# Reshaping an antibody interface on a phage tail assembly protein

The target is the phage tail assembly protein from Pandoraea sp. ISTKB.

Target sequence: MPEAKKLETISVPLTYPIDINGVKVDVLTMRRPKVRDTRAAQQTSGGDDGEYEIHLFAALIGGAPSDLDALDMEDYDALQNAFRRFRSVRREANGGRGEDVRQASGAGAGGES

Starting antibody Fv, with residues numbered sequentially along each chain: VH: QVQLQQSGAELVRAGSSVKMSCKASGYTSFDGIINWVKQRPGQGLEWIGYISTHSDKTSYNEKFKGKTTLTVDRSSSTAYMQLRSLTSEDAAVYFCARVEIDLTNGESQVRISWGQGTTLTVSS VL: DIQMTQTTSSLSASLGDRVTISCRASQDVSNYLNWYQQKPDGTVKLLIYYASSLASGVPSRFSGSGSGTDYSLTISNLEHEDIATYFCQQVKSSPQTFGGGTKLEIK

The two are predicted to dock like this:
Amino acid sequence: MPEAKKLETISVPLTYPIDINGVKVDVLTMRRPKVRDTRAAQQTSGGDDGEYEIHLFAALIGGAPSDLDALDMEDYDALQNAFRRFRSVRREANGGRGEDVRQASGAGAGGES
Amino acid sequence: QVQLQQSGAELVRAGSSVKMSCKASGYTSFDGIINWVKQRPGQGLEWIGYISTHSDKTSYNEKFKGKTTLTVDRSSSTAYMQLRSLTSEDAAVYFCARVEIDLTNGESQVRISWGQGTTLTVSS
Amino acid sequence: DIQMTQTTSSLSASLGDRVTISCRASQDVSNYLNWYQQKPDGTVKLLIYYASSLASGVPSRFSGSGSGTDYSLTISNLEHEDIATYFCQQVKSSPQTFGGGTKLEIK
């Protein structure tokens, strides 16, 4: 059987463009995360959950944490959704619907972005 | 290469305060987590806390909360640690250490850079 | 708080030997454990992160192993520059904590 193709990157269009080093940026590209990326972010954050995700996403877009500080929360939620799409339930198990564009919510609220 | 240059040795009187510095250079971004570590002579390492250079968020070991204040000056790429109400128990070497994710080989790797240490002596 | 214990405070070995330094955590650290080398002049560098990942520029004669609460640093083919004190550190949870250190001397 041929190997299943996997998505290597996700482009995240920004609703509210940001400025990075004098350049207007209206899209961020997130590369597919590997386990080593999550381990590196945990090492960097030293067990602080508030720092973990920002360092992880900065690494996955090839930028720095301060680049993400400028994002509108709607666009940050879009980065979270892109990350979850890489980790979504496989299409075979779910028929390739709904779950690819909607992720299970986090604690407390229906947290789709 | 990221380098952390710490301020020189300090001799200070008990009861006073001292502020030491950790200047970062040689990196594309100042963003990171800067940890501070205490080492008393002939003893191991104690984690004091960290400061996030992008958000100014701090996290302290409870043992050091009343003793220590961590700050950063982004315009000079310098982190600071202030120790107050000095006693002989504060005499030590103090290190800063910056933790970052290194993407040089296209994969996330951890790089930790340590300063050379600042020796604090406390006089009576 | 997670206490880190290195029960061997010093050890002595010969050039070319293989030594193993142990580190025990008071609770699971899920491989979020680093090893550091502190040279006699006081300089500190990272050797191993995430229990077994070799830091950039570190010779492959250094290796880390273990899981859960029990971790080890192994140094093969000891050289004179390996004279140092070795510390483990957990970064699973705050506060981060270090082991007491193991001083390696070469006779």
């Amino acid at each position: 059987m041929p190997e299943a193709k996997k998505l290597e990157t996700i482009s995240v269009p920004l609703t509210y463009p940001i400025d990075i080093n004098g350049v207007k940026v209206d899209v961020l590209t997130m590369r597919r995360p590997k386990v080593r990326d999550t381990r590196a972010a945990q090492q960097t954050s030293g067990g602080d959950d508030g720092e973990y995700e920002i360092h992880l996403f900065a690494a996955l877009i090839g930028g720095a944490p301060s680049d993400l500080d400028a994002l509108d929360m709607e666009d940050y939620d879009a980065l979270q959704n892109a990350f979850r799409r890489f980790r979504s339930v496989r299409r075979e198990a779910n028929g390739g619907r709904g779950e690819d564009v909607r992720q299970a919510s986090g604690a407390g609220a229906g947290g789709e972005s | 290469q990221v380098q952390l240059q710490q301020s020189g040795a300090e001799l200070v009187r008990a009861g006073s305060s001292v502020k030491m510095s950790c200047k970062a250079s040689g990196y594309t971004s100042f963003d990171g987590i800067i940890n501070w570590v205490k080492q008393r002579p002939g003893q191991g390492l104690e984690w004091i806390g960290y400061i996030s250079t992008h958000s100014d968020k701090t996290s302290y070991n409870e043992k050091f909360k009343g003793k220590t204040t961590l700050t950063v000056d982004r315009s000079s790429s310098t982190a600071y640690m202030q120790l107050r109400s000095l006693t002989s128990e504060d005499a030590a070497v103090y290190f800063c250490a910056r933790v970052e994710i290194d993407l040089t080989n296209g994969e996330s790797q951890v790089r930790i850079s340590w300063g050379q240490g600042t020796t604090l002596t406390v006089s009576s | 708080d997670i206490q880190m214990t290195q029960t061997t405070s010093s050890l002595s070995a010969s050039l070319g030997d293989r030594v193993t330094i142990s580190c025990r955590a008071s609770q699971d650290v899920s491989n979020y454990l680093n090893w550091y080398q502190q040279k006699p002049d006081g300089t500190v560098k990272l050797l191993i992160y995430y229990a077994s990942s070799l830091a950039s520029g570190v010779p492959s004669r250094f290796s880390g192993s273990g899981s859960g609460t029990d971790y080890s640093l192994t140094i093969s083919n000891l050289e004179h520059e390996d004279i140092a004190t070795y510390f483990c550190q957990q970064v699973k949870s705050s506060p981060q904590t270090f082991g007491g250190g193991t001083k390696l001397e070469i006779k």

Every structure and binding effect described here is a computational prediction; nothing was measured in a laboratory.

## Heavy S29T, heavy S52L and light Y49W

This mutant combines S to T at heavy position 29 (CDR-H1), S to L at heavy 52 (CDR-H2) and Y to W at light 49 (framework). It is superior to the starting design by the score and becomes the reference.

Heavy 29 touches target A64 only lightly before and after. Heavy S52 has little contact, whereas L52 packs against target S45 and E51. Light Y49 only grazes target Q43, while W49 lies against target R36, R39 and A40. Heavy Y50 also moves its hydrogen bond from target D48 to the backbone of G46. The larger nonpolar and aromatic surfaces probably help, but the three changes arrive together, so none can claim the gain.

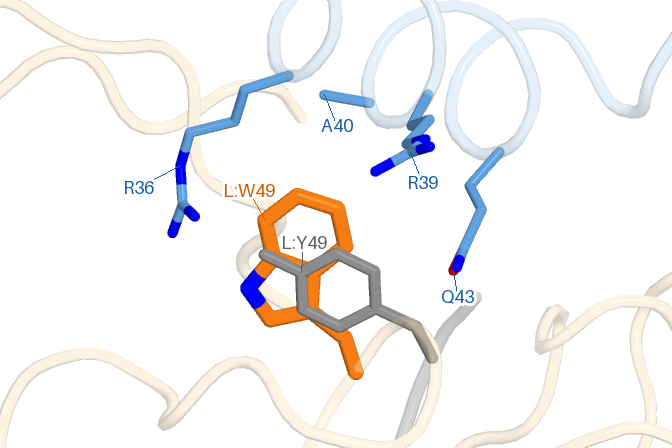
Close-up of light Y49W with target R36, R39, A40 and Q43; the old side chain is gray, the new one orange and the target's residues blue. Throughout, dashed lines are the polar contacts of just the one model drawn; some don't hold up in repeat predictions, and the text doesn't count them.

## Light Y50W

The single change is Y to W at light position 50, in CDR-L2. The mutant is level with the reference, which stays in place.

Y50 hydrogen-bonds to target R39 and packs on it. W50 loses the bond but keeps the packing. A plausible reading is that a broad aromatic surface against the arginine makes up for the missing bond.

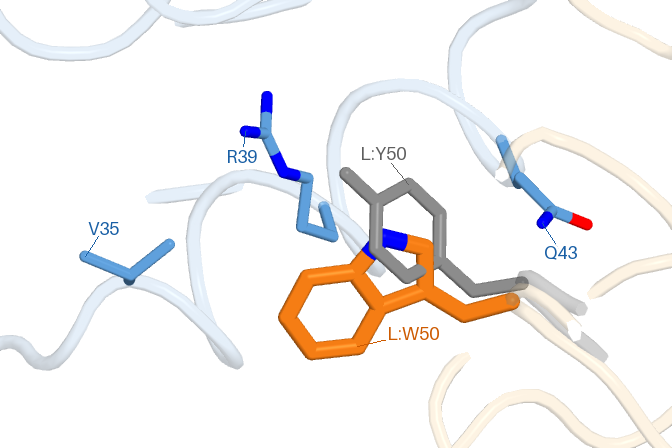
Close-up of light Y50W with target V35, R39 and Q43.

## Heavy S55H, light Y32L and light W49Y

Here S becomes H at heavy 55 (CDR-H2), Y becomes L at light 32 (CDR-L1), and W returns to Y at light 49. The mutant is predicted to bind more weakly than the reference, which is kept.

H55 keeps the hydrogen bond to target E51 and adds packing there. L32 still packs on target Q42, as Y32 does. The clearer loss is at light 49, where Y49 covers R39 and Q43 but no longer reaches R36 or A40. That smaller aromatic surface may be the weak point, although the other two changes can't be ruled out.

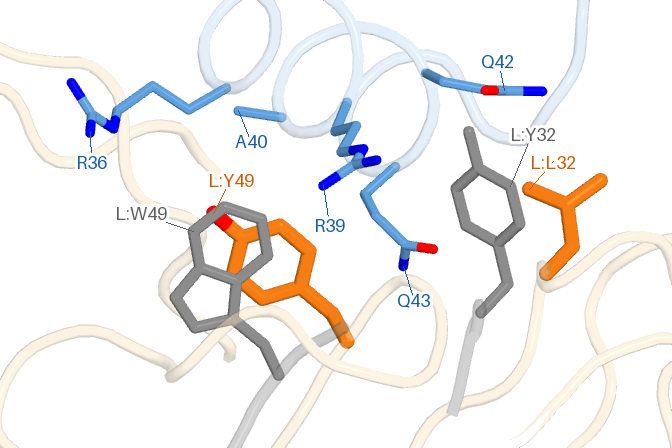
Close-up of light W49Y and light Y32L with target R36, R39, A40, Q42 and Q43.

## Heavy G106Q and heavy S108Q

Both changes are in CDR-H3: G to Q at heavy 106 and S to Q at heavy 108. The mutant is inferior by the score, and the reference doesn't change.

G106 sits close to target R31 with little contact, and Q106 finds no lasting partner. S108 is much busier: it hydrogen-bonds to target R31 and D37, while its backbone bonds to R36. Q108 keeps only the bond to R31 and some packing on D37. The longer side chain may suit this tight polar spot less well than serine, but the pair was not separated.

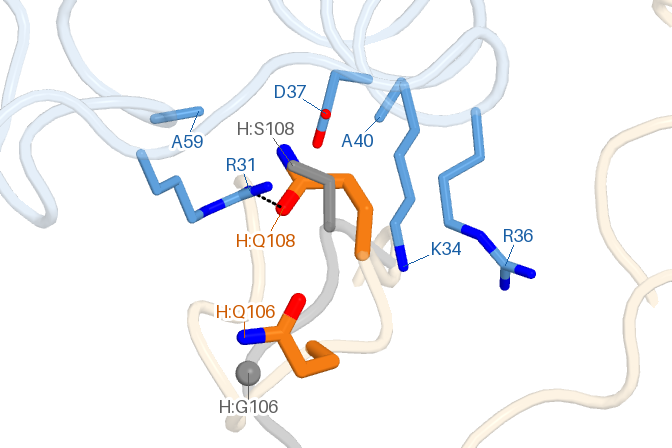
Close-up of heavy S108Q and heavy G106Q with target R31, K34, R36, D37, A40 and A59.

## Heavy L52E, heavy E107M and light Y32D

This mutant carries L to E at heavy 52, E to M at heavy 107 (CDR-H3) and Y to D at light 32. It scores about the same as the reference, so nothing is carried forward.

L52 packs on target S45 and E51. E52 instead packs on P65 and hydrogen-bonds to S66, a shift that fits repulsion from the like-charged E51. M107 gives up salt bridges with target K34 and R36 but still packs on R36. D32 keeps its contact with Q42 and gains a salt bridge with target R102. Gains and losses seem to offset each other, though the individual effects are hidden.

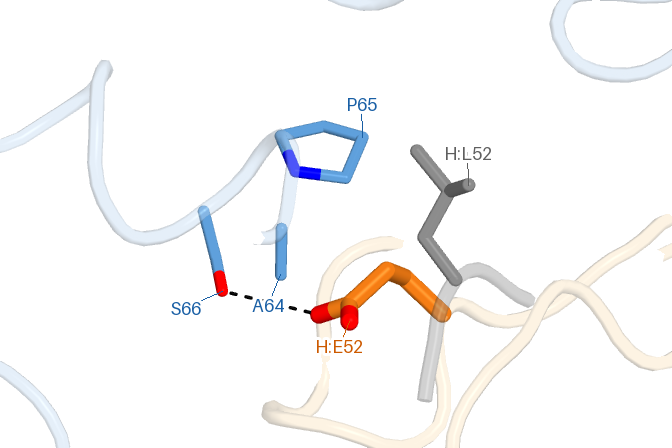
Close-up of heavy L52E with target A64, P65 and S66, the old binder laid onto the new pose.

## Light Y32S

Light position 32 changes alone, from Y to S. The predicted binding is essentially unchanged, and the reference remains.

Y32 packs on target Q42, while the much smaller S32 makes no lasting contact with the target. Since removing the aromatic ring costs so little, that packing probably contributes little in this setting.

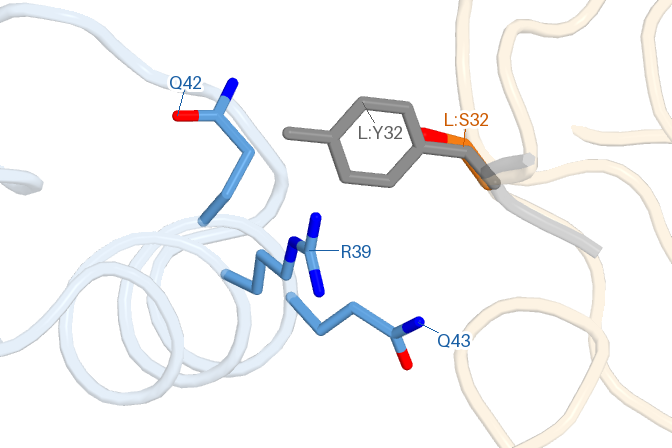
Close-up of light Y32S with target R39, Q42 and Q43.

## Heavy L52Y

L becomes Y at heavy position 52. This mutant, too, is on a par with the reference and does not replace it.

Y52 keeps the packing on target S45 and E51, extends it to D48 and H55, and hydrogen-bonds to the backbone of S45. The extra contacts bring no predicted advantage, and the contacts alone don't say why.

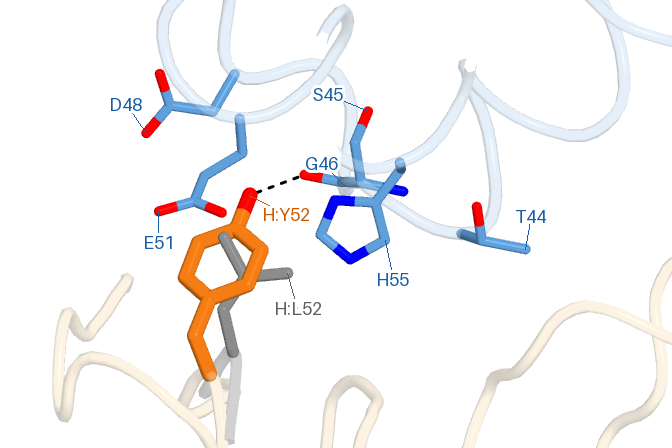
Close-up of heavy L52Y with target T44, S45, G46, D48, E51 and H55.

## Heavy T29D and heavy G106Y

The changes are T to D at heavy 29 and G to Y at heavy 106. The score stays roughly level, and the reference is retained.

Neither position gains much: D29 still only brushes target A64, and Y106 only brushes R31. Nearby, heavy Q109 picks up a hydrogen bond to target R36. With both side chains at the margin of the interface, a small net effect is unsurprising.

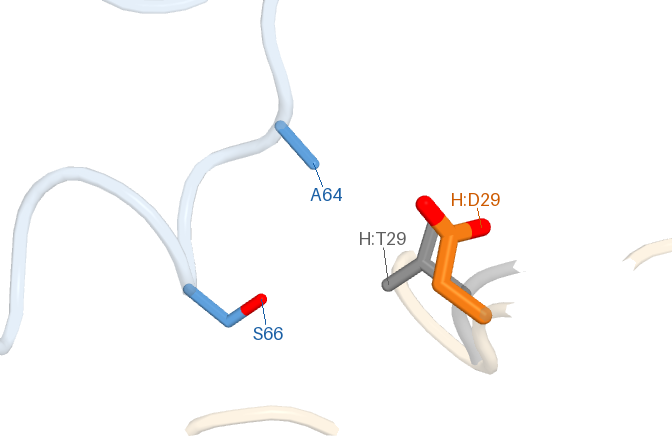
Close-up of heavy T29D with target A64 and S66.

## Heavy L103Y and light Q96R

L becomes Y at heavy 103 (CDR-H3), and Q becomes R at light 96 (CDR-L3). The mutant is predicted to bind more tightly than the reference and takes its place.

L103 packs on target A59 and G62; Y103 leaves them and packs on R31. Light Q96 has no lasting contact, whereas the side chain of R96 packs on target G46 and hydrogen-bonds to its backbone. An aromatic ring against an arginine and a new polar anchor are both reasonable contributors, but the pair can't be divided.

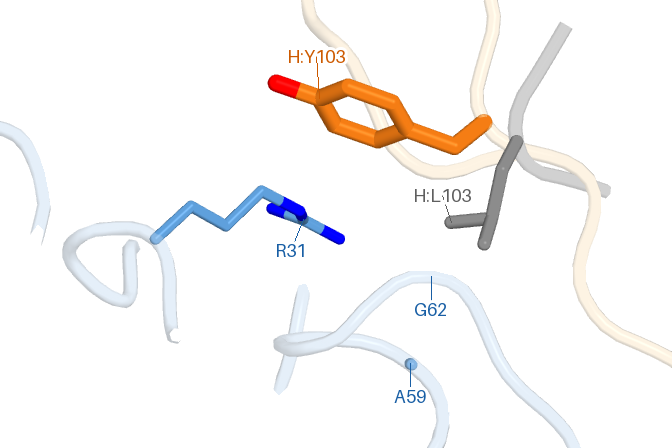
Close-up of heavy L103Y with target R31, A59 and G62.

## Heavy V99A

The only change is V to A at heavy position 99, in CDR-H3. The mutant is superior by the score and becomes the new reference.

This happens despite lost contact: V99 packs on target Q43 and T44, while A99 just brushes T44. The hydrogen bond from heavy Q109 to target R36 also disappears. The listed contacts do not explain the gain. Relief of crowding by the smaller side chain is possible, but not shown.

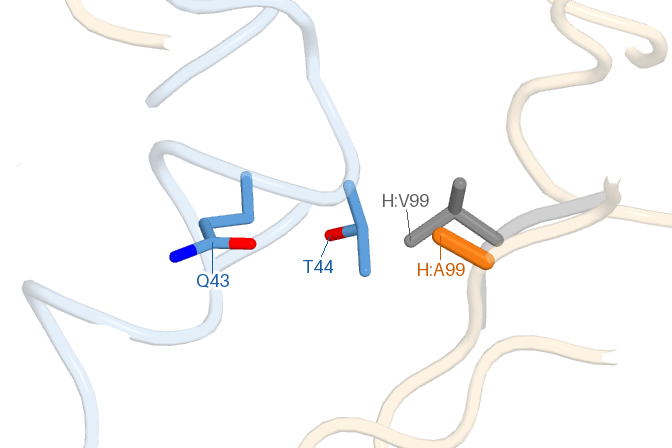
Close-up of heavy V99A with target Q43 and T44.

## Heavy G106F, light N34Y and light Y50L

This mutant has G to F at heavy 106, N to Y at light 34 (CDR-L1) and Y to L at light 50. It is predicted to bind far more weakly, so the reference stands.

F106 adds only marginal contact with target R31 and K34. Y34 keeps the hydrogen bond to target Q43 and packs on it. L50 packs on R39 but loses the hydrogen bond. W50 also lost that bond without a penalty, so the missing aromatic ring is a better suspect than the bond itself. Heavy H54 and light W49 lose contacts as well, and the size of the drop remains unassigned.

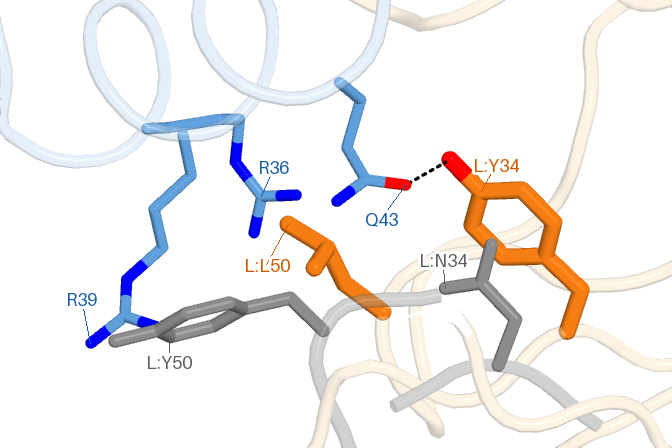
Close-up of light Y50L and light N34Y with target R36, R39 and Q43.

## Heavy G32D and light Y32W

G becomes D at heavy 32 (CDR-H1), and Y becomes W at light 32. The mutant is inferior by the score, leaving the reference as it was.

Heavy G32 lies near target T44, but D32 makes no lasting contact. Light W32 keeps Q42 and adds packing on R39. Elsewhere, heavy K57 no longer packs on target D48, and the backbone of light V91 loses its hydrogen bond to Q42. These losses fit the weaker prediction, but don't show which change is responsible.

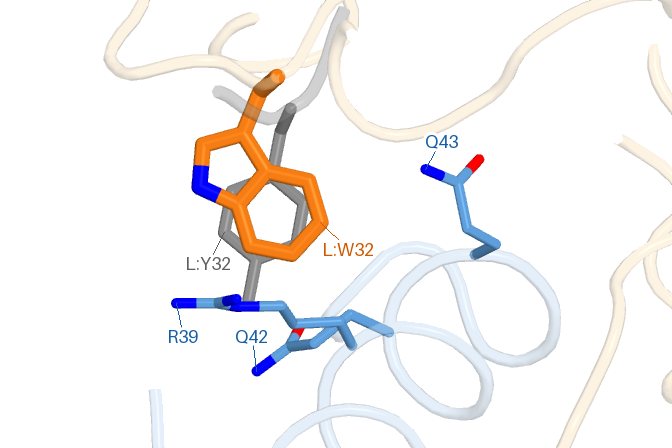
Close-up of light Y32W with target R39, Q42 and Q43.

## Heavy D31S and heavy S108W

D becomes S at heavy 31 (CDR-H1), and S becomes W at heavy 108. This pair is far inferior by the score, and the reference is unchanged.

In the reference, D31 packs on target A64, P65 and S66 and hydrogen-bonds to S66, including its backbone. S108 bonds to R31 and D37. With both replaced, the model no longer places either residue reliably against the target. Putting large, mostly nonpolar tryptophan in a small polar site is a likely problem, but losing D31 could matter just as much.

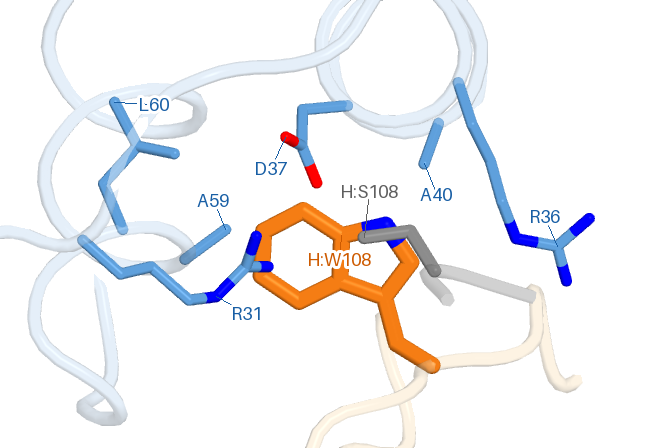
Close-up of heavy S108W with target R31, R36, D37, A40, A59 and L60.

## Light W49F

Only light position 49 changes, from W to F. The mutant is predicted to bind far more weakly, and the reference is kept.

W49 packs on target R36, R39 and A40; F49 packs on Q43 instead. Light Y50 loses its hydrogen bond to R39, and light S53 loses its own to R36. As F is aromatic too, the likely issue is its smaller surface, which no longer covers the arginines.

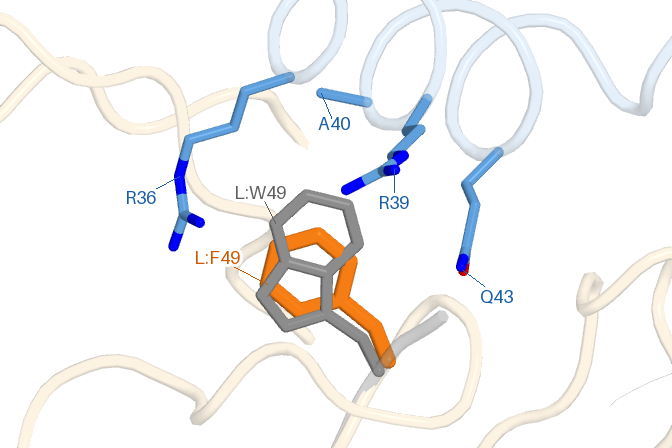
Close-up of light W49F with target R36, R39, A40 and Q43.

## Heavy I101S, light Y32N and light V91Q

The changes are I to S at heavy 101 (CDR-H3), Y to N at light 32 and V to Q at light 91 (CDR-L3). The mutant is inferior by the score and is not carried forward.

I101 packs on target A40, A41, T44 and A59, while S101 only skims T44 and A59. N32 has no lasting contact. At light 91, a backbone hydrogen bond to Q42 gives way to a bond with Q43. Swapping a greasy side chain for a small polar one on this largely nonpolar patch probably hurts, though the trio leaves room for doubt.

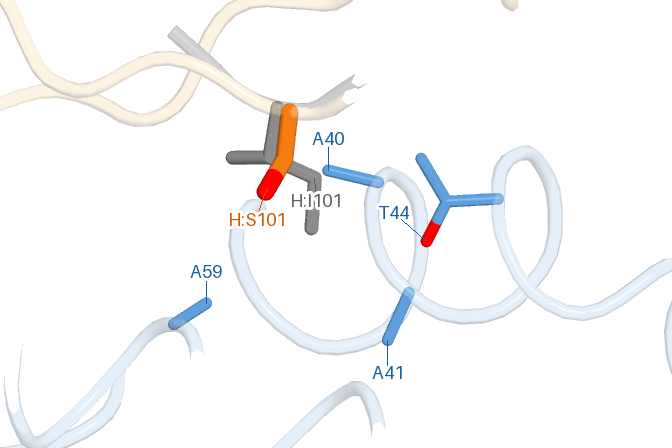
Close-up of heavy I101S with target A40, A41, T44 and A59.

## Heavy E107Q, heavy S108D and light R96W

Here E becomes Q at heavy 107, S becomes D at heavy 108, and R becomes W at light 96. The predicted binding is weaker than the reference's, so the reference stays.

Q107 loses the salt bridge with target R36. D108 gains one with R31 but places its negative charge close to target D37. W96 still packs on G46 but loses the hydrogen bond to its backbone. Repulsion between D108 and D37 may offset the new salt bridge; the other changes may also contribute.

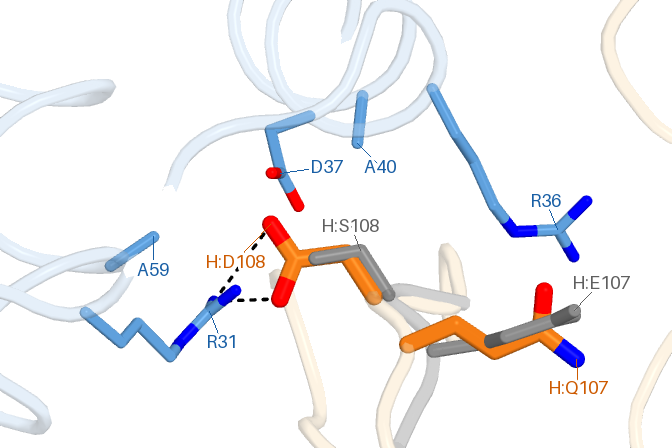
Close-up of heavy S108D and heavy E107Q with target R31, R36, D37, A40 and A59.

## Heavy Y103L, light Y32W and light W49Y

Y returns to L at heavy 103, Y becomes W at light 32, and W returns to Y at light 49. The mutant is inferior by the score, and the reference holds.

L103 goes back to target A59 and G62, giving up R31. W32 packs on Q42 and reaches target G110 and G111. Y49 packs on Q43, abandoning R36, R39 and A40. That last loss again fits a need for tryptophan's larger surface, but the combination doesn't isolate it.

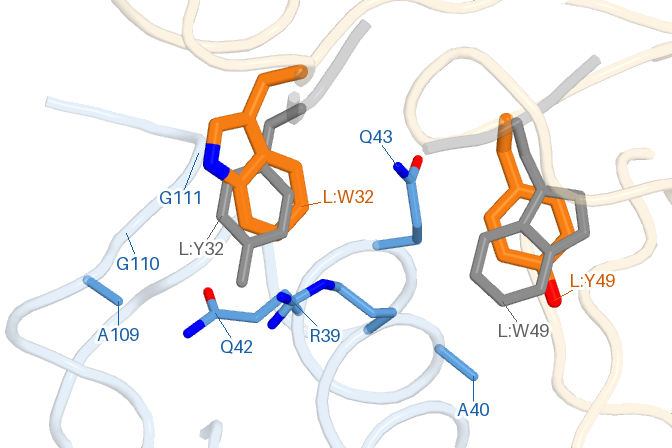
Close-up of light Y32W and light W49Y with target R39, A40, Q42, Q43, A109, G110 and G111.

## The overall best design

The best design is the heavy V99A mutant, which also carries heavy T29, L52 and Y103 and light W49 and R96. It is predicted to bind far more tightly than the starting design.

Final sequence: VH: QVQLQQSGAELVRAGSSVKMSCKASGYTTFDGIINWVKQRPGQGLEWIGYILTHSDKTSYNEKFKGKTTLTVDRSSSTAYMQLRSLTSEDAAVYFCARAEIDYTNGESQVRISWGQGTTLTVSS VL: DIQMTQTTSSLSASLGDRVTISCRASQDVSNYLNWYQQKPDGTVKLLIWYASSLASGVPSRFSGSGSGTDYSLTISNLEHEDIATYFCQQVKSSPRTFGGGTKLEIK

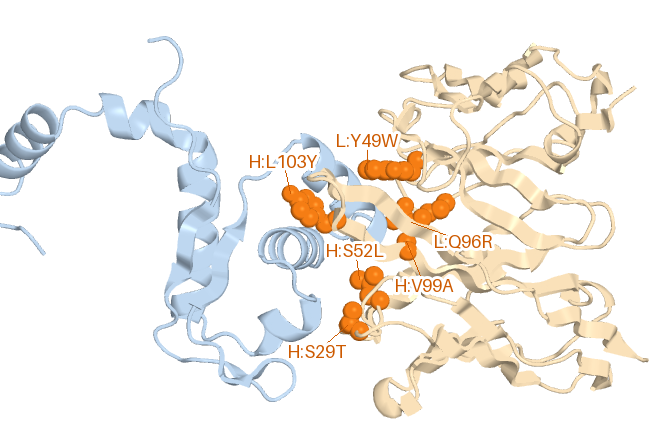
The whole final complex, with the target pale blue, the binder pale orange and the side chains that differ from the start shown as orange spheres.

## What this target wants from a binder

The predictions favor a large aromatic surface over target R36, R39 and A40. Light W49 supplies it, and the single change to F is the clearest warning against shrinking it. Beside it, light 50 accepts Y or W against R39; L appears only in a much weaker combination.

In CDR-H3, the predictions favor small, polar S at heavy 108, between target R31 and D37. Q, W and D all appear in weaker mutants, though never alone. Avoid bulk here, and be wary of negative charge near D37. Nonpolar I101 suits the patch around A40, A41, T44 and A59, while A is favored over V at heavy 99. The value of E107's salt bridge with R36 is unsettled, since M at that position appears in a mutant that holds level.

At the edges, heavy D31 is worth keeping for its bonds to S66, and light R96 for its bond to the backbone of G46, though neither is proven alone. Y103 arrived with R96, so its share is equally uncertain. Heavy 52 is permissive: L and Y score alike, and E holds level in a combination. Light 32 can lose its ring without a clear cost, making it a poor place to seek large gains. More contact isn't automatically better: Y52 adds contacts without benefit, and A99 improves the prediction while losing them.